Nanobody variants against Kytococcus PqqD

The target was coenzyme PQQ synthesis protein D, or PqqD, from Kytococcus, possibly a single domain of the full protein. The site ran from a largely nonpolar helical surface across to neighboring strands and an acidic loop.

The target sequence was: MPTIARAENVAYVDREDEVVVALLPSGPLRILQGPAVVVWDLVGEGALERDELIAQVLASYGEYPPEAPAQLSEAIDLLLAEGFLTA

The binder, a nanobody, started as: QVQLVESGGGMVQPGGSLRLSCAASGFFVAGWGMSWVRRAPGKGPEWVSYISLRNGRKDYADSVKGRFTISRDNAKNTLYLQMNSLKPEDTALYYCARPANLTLERETYIWGQGTQVTVSS

Residues are numbered sequentially along each chain, without an antibody numbering scheme. All structures and binding outcomes here were predicted by a model, and none was measured. Each trial made one mutation in the current lead, the best design up to that point, and was judged against it.

The first trial put threonine in place of Leu104, in the binder's CDR3, and was computed to be favorable. The backbone hydrogen bond to target Ile31 remained, while packing moved from target Gln33 to Ile31. Binder Thr103 also reached target Leu32, and the framework approached target Glu63. Threonine suits extended backbones, so it may have supported the pairing with the target's strand. This variant became the current lead.

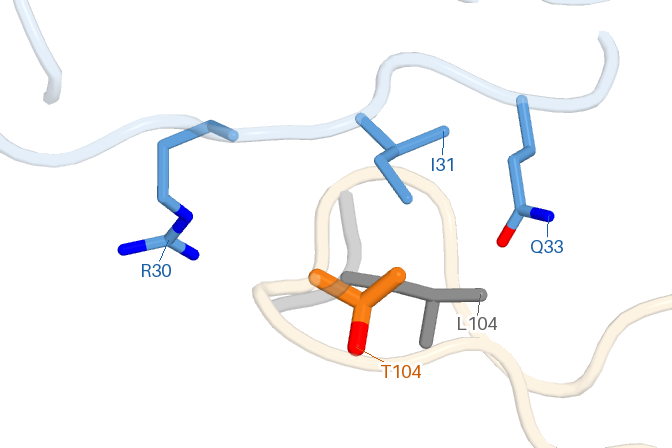
Threonine (orange) in place of Leu104 (gray), with target Arg30, Ile31 and Gln33 in blue. The close-ups each come from a single predicted structure, whose polar contacts are dashed; a bond that most other predictions lack is treated as absent in the text.

Tyrosine in place of Leu53, in CDR2, was computed to be strongly unfavorable. Leucine had rested against target Asp17, Gly34 and Val37, with its backbone hydrogen-bonded to Asp17. The model could not place the variant reliably, so it is only an inference that the ring was too bulky for this spot.

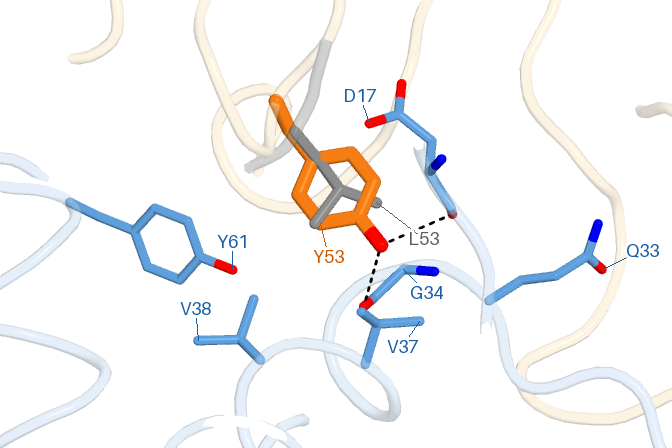
Tyrosine in place of Leu53, with target Asp17, Gly34 and Val37.

Next door, histidine in place of Arg54 gave an unfavorable prediction. Arginine had formed salt bridges with target Asp14 and Asp41, along with hydrogen bonds to Arg15 and Asp17. Histidine merely lay against Asp17. Being shorter and mostly uncharged, it probably could not span and complement the two acids.

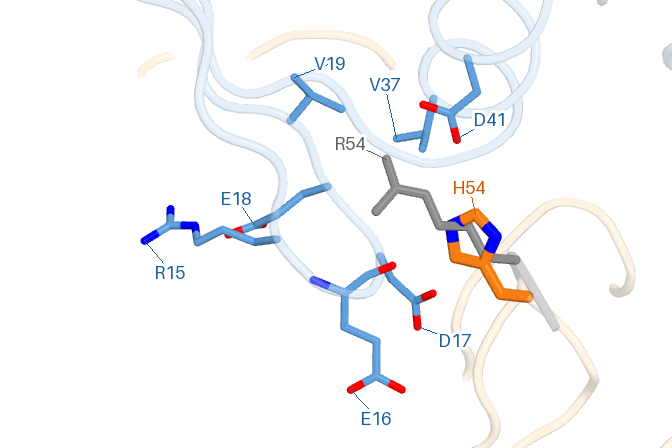
Histidine in place of Arg54, with target Arg15, Asp17, Val37 and Asp41.

In CDR1, methionine in place of Trp32 was computed to be highly unfavorable. Tryptophan had covered target Gln33, Gly34 and Pro35, and without it no dependable binding geometry emerged. A flexible chain may be a poor substitute for a broad, rigid ring over that stretch of backbone.

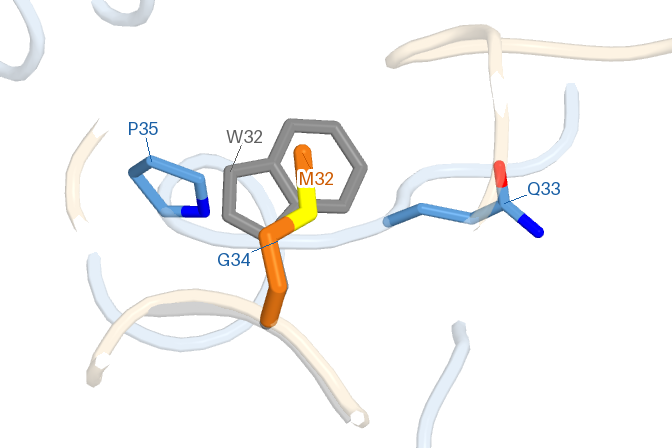
Methionine in place of Trp32, with target Gln33, Gly34 and Pro35.

Arginine in place of Gly31, also in CDR1, came out as unfavorable in the computation. Glycine had only grazed target Gly34, Pro35 and Tyr61. The variant's placement was uncertain, leaving no contacts to interpret, though a charge would plausibly be costly in such nonpolar surroundings.

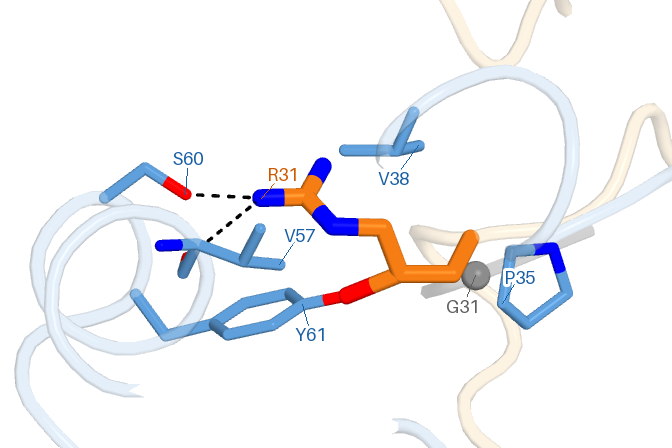
Arginine in place of Gly31, with target Pro35, Val38, Val57 and Tyr61.

Back in CDR3, isoleucine in place of Thr103 was computed to be strongly favorable. Threonine had touched target Leu32 and hydrogen-bonded to Glu82. Isoleucine gave up that bond but kept both neighbors and added target Arg30, Leu78, Leu79 and Phe84. Filling this mostly hydrophobic pocket apparently outweighed the lost polar interaction. The mutation joined Thr104 in the current lead.

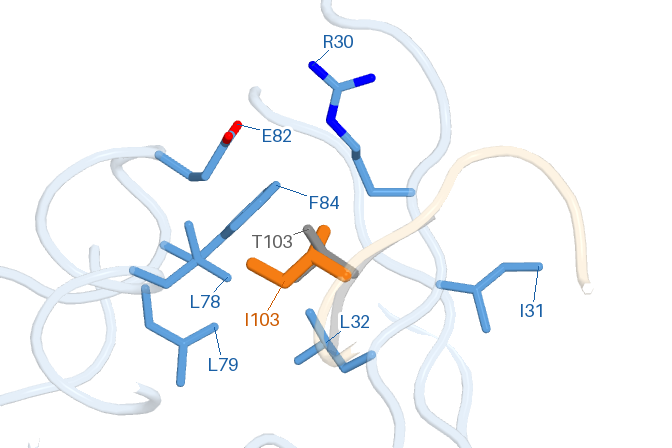
Isoleucine in place of Thr103, with target Arg30, Leu32, Leu78, Leu79, Glu82 and Phe84.

With threonine in place of Leu102, the adjacent binder residue, the computed effect was very unfavorable. Leucine had sat against target Pro35, Ala36, Glu74, Ala75 and Leu78 while its backbone paired with Gln33. Threonine lost all of this and instead hydrogen-bonded to the backbone of target Ile31. Its hydroxyl probably suited the nonpolar patch poorly.

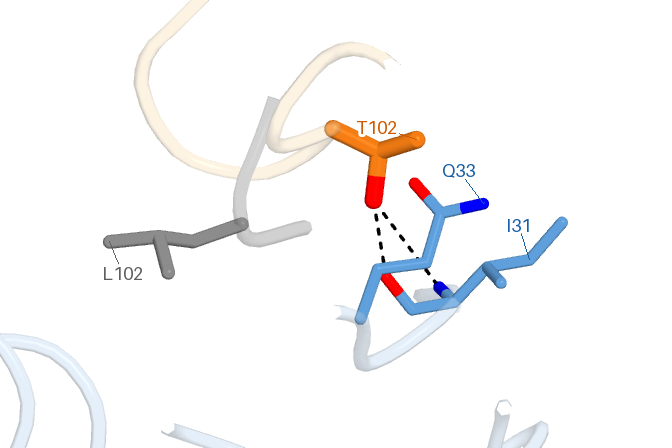
Threonine in place of Leu102, with the old binder laid onto the new pose beside target Ile31 and Gln33.

Phenylalanine in place of Gly31, in CDR1, was computed to be favorable by a wide margin. Where glycine had made hardly any contact, the ring nestled among target Pro35, Val57, Tyr61, Ala68, Gln71 and Leu72. Binder Phe28 let go of target Pro35 and Leu72 and picked up Tyr64. Set beside the arginine result, this suggested that there was room for a large side chain, provided it was nonpolar. The current lead now carried Phe31, Ile103 and Thr104.

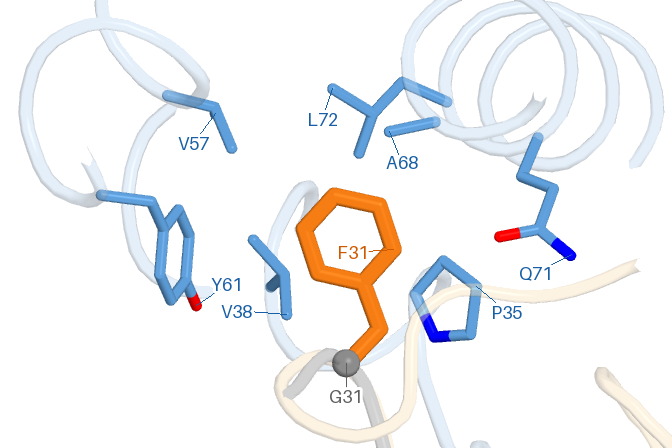
Phenylalanine in place of Gly31, with target Pro35, Val57, Tyr61, Ala68, Gln71 and Leu72.

Proline in place of Ala30, in the same loop, was computed to be neutral and was not kept. Both residues leaned on target Tyr61. The hydrogen bond from binder Gly26 to target Gln71 disappeared, as did a framework contact with target Glu63, at no evident net cost.

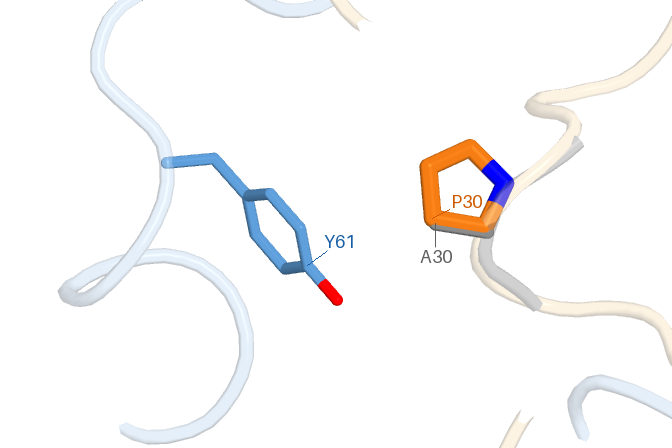
Proline in place of Ala30, with target Tyr61.

Glutamate in place of Gly26, at the start of CDR1, made little predicted difference, so the current lead stood. The backbone hydrogen bond to target Gln71 survived. The new carboxylate lay near target Glu67, but water may have screened the repulsion at this edge of the site.

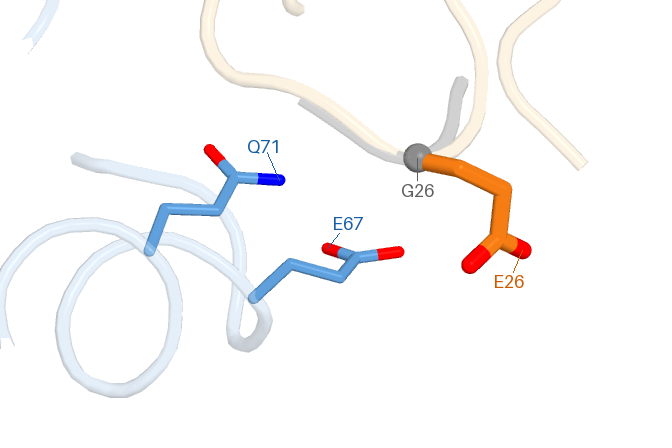
Glutamate in place of Gly26, with target Glu67 and Gln71.

The trial of isoleucine in place of Phe28, in CDR1, was computed to be unfavorable. Phenylalanine had contacted target Tyr61, Tyr64, Pro65 and Ala68. Isoleucine kept the latter two and touched Glu67 and Gln71, but lost both tyrosines. The backbone hydrogen bonds from binder positions 26 and 28 to target Gln71 also went. New contacts elsewhere, including a hydrogen bond from binder Ala30 to target Tyr61, seemingly could not make up for those bonds and the aromatic packing.

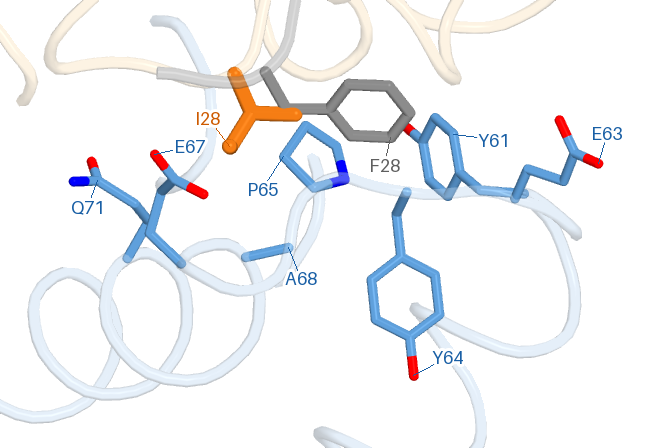
Isoleucine in place of Phe28, with target Tyr61, Tyr64, Pro65, Glu67, Ala68 and Gln71.

In CDR2, threonine in place of Tyr50 left the prediction about level and was not adopted. Tyrosine had lain against target Glu16 and Asp17, hydrogen-bonding to the latter, whereas threonine made no consistent contact. Perhaps the loss was tolerated because binder residues 52 to 54 also held target Asp17.

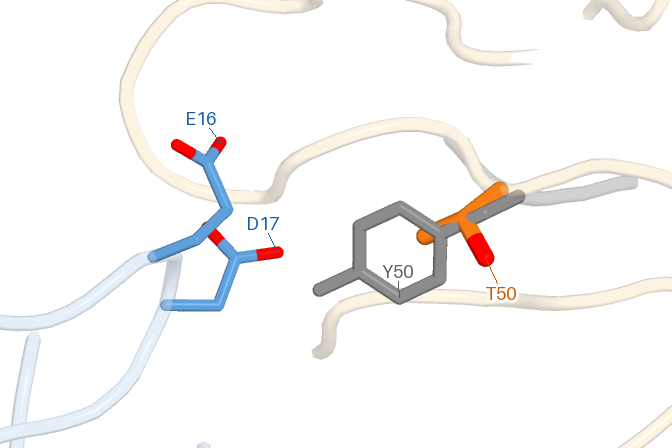
Threonine in place of Tyr50, with target Glu16 and Asp17.

Proline in place of Glu107, in CDR3, was computed to be neither favorable nor unfavorable, and glutamate stayed. Proline preserved the contact with target Ile31 and removed a negative charge near target Glu18. That repulsion may have been weak to begin with.

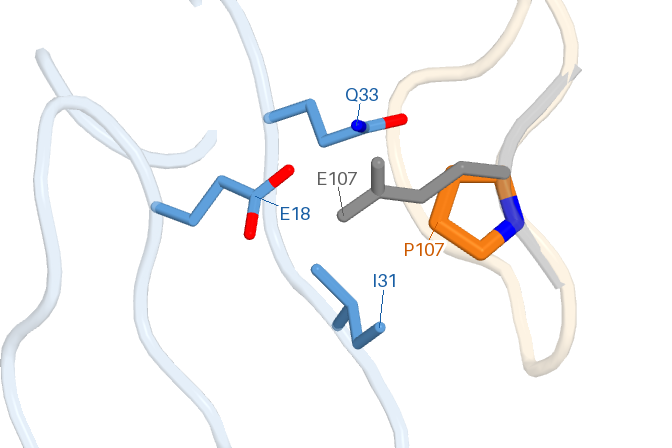
Proline in place of Glu107, with target Glu18, Ile31 and Gln33.

For aspartate in place of Glu105, also in CDR3, the computed outcome was essentially unchanged, as was the current lead. Glutamate had formed a salt bridge with target Arg30, while the shorter aspartate only brushed Leu29 and Arg30. Surface salt bridges often contribute little because water competes for both partners, which may have applied here.

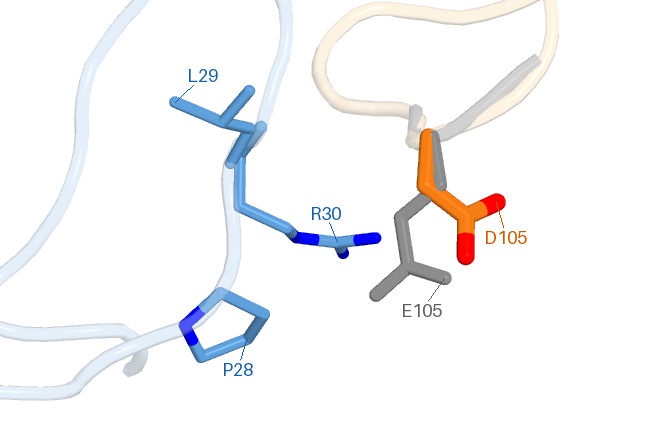
Aspartate in place of Glu105, with target Pro28, Leu29 and Arg30.

Valine in place of Leu102 was computed to be roughly neutral and was not carried forward. It retained the backbone pairing with target Gln33 and the contacts with Pro35, Ala36, Ala75 and Leu78, though not Glu74. Valine and threonine have nearly the same size and shape, so their different outcomes pointed to polarity as threonine's likely problem.

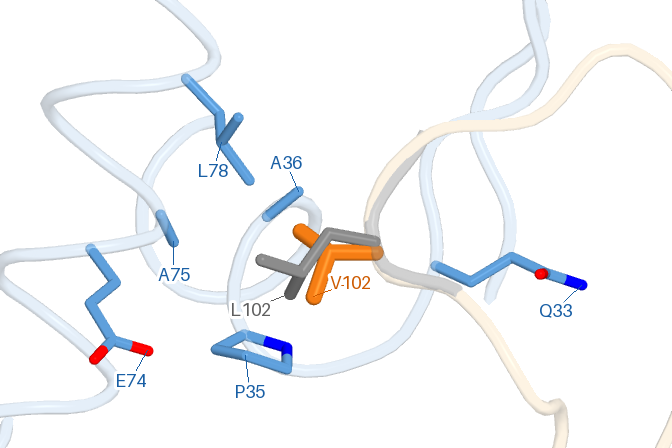
Valine in place of Leu102, with target Gln33, Pro35, Ala36, Ala75 and Leu78.

Glutamate in place of Phe27, in CDR1, had no appreciable computed effect and was set aside. Either side chain only skimmed target Pro65, Glu67 and Gln71, which probably explains why so large a chemical change mattered so little.

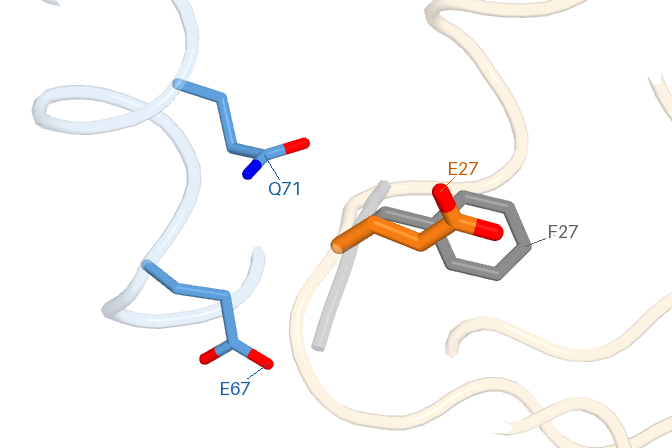
Glutamate in place of Phe27, with target Glu67 and Gln71.

Arginine in place of Ile103, in CDR3, was computed to be unfavorable. It gained a salt bridge with target Glu82 and still touched Leu32, but lost Leu78, Leu79 and Phe84 and brought its positive charge close to target Arg30. As with threonine here, a polar link to Glu82 seemed to be worth less than hydrophobic filling.

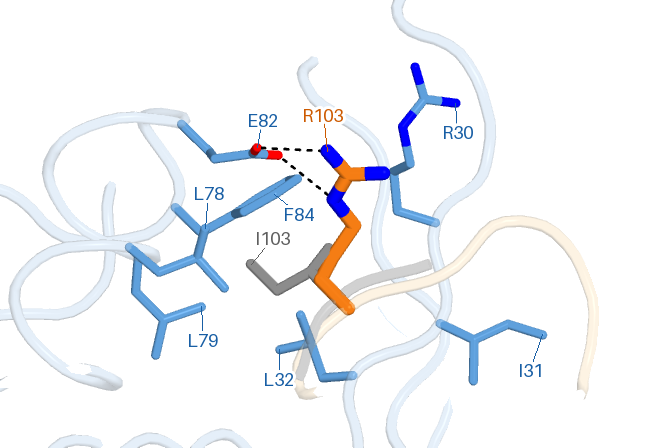
Arginine in place of Ile103, with target Arg30, Leu32, Leu78, Leu79, Glu82 and Phe84.

Histidine in place of Gly26, in CDR1, was computed to be on a par with the current lead and did not replace it. Like glycine and glutamate, it hydrogen-bonded to target Gln71 through its backbone, suggesting that the side chain had little role.

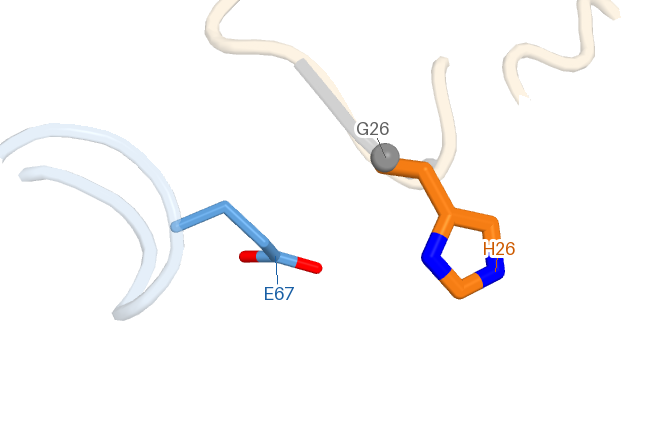
Histidine in place of Gly26, with target Glu67.

The best design overall had phenylalanine in place of Gly31, isoleucine in place of Thr103 and threonine in place of Leu104. It was computed to be far more favorable than the start, and its interface was predicted with confidence.

Its sequence was: QVQLVESGGGMVQPGGSLRLSCAASGFFVAFWGMSWVRRAPGKGPEWVSYISLRNGRKDYADSVKGRFTISRDNAKNTLYLQMNSLKPEDTALYYCARPANLITERETYIWGQGTQVTVSS

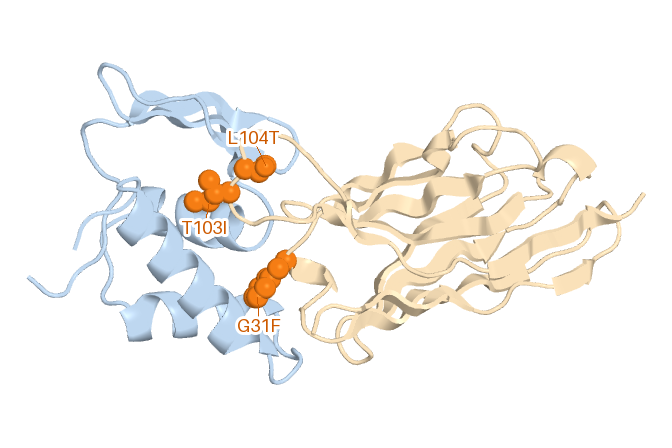
The whole final complex, with the target pale blue, the binder pale orange, and binder Phe31, Ile103 and Thr104 as orange spheres.

So what does this target want from a binder? Above all, the predictions favored nonpolar side chains against its helical surface. In CDR1 that meant aromatic rings at binder positions 28, 31 and 32. In CDR3 it meant leucine or valine at 102 and isoleucine at 103, along with threonine at 104 and backbone pairing to target Ile31 and Gln33. In CDR2 they favored leucine at 53 and the long, positive arginine at 54, reaching target Asp14 and Asp41.

Binder positions 26, 27, 30, 50, 105 and 107 tolerated the mutations tried, each taken singly. The changes to avoid, by these predictions, were polar or charged side chains at 31, 102 and 103, loss of the ring at 28 or 32, a bulky aromatic at 53, and a shorter, mostly neutral residue at 54.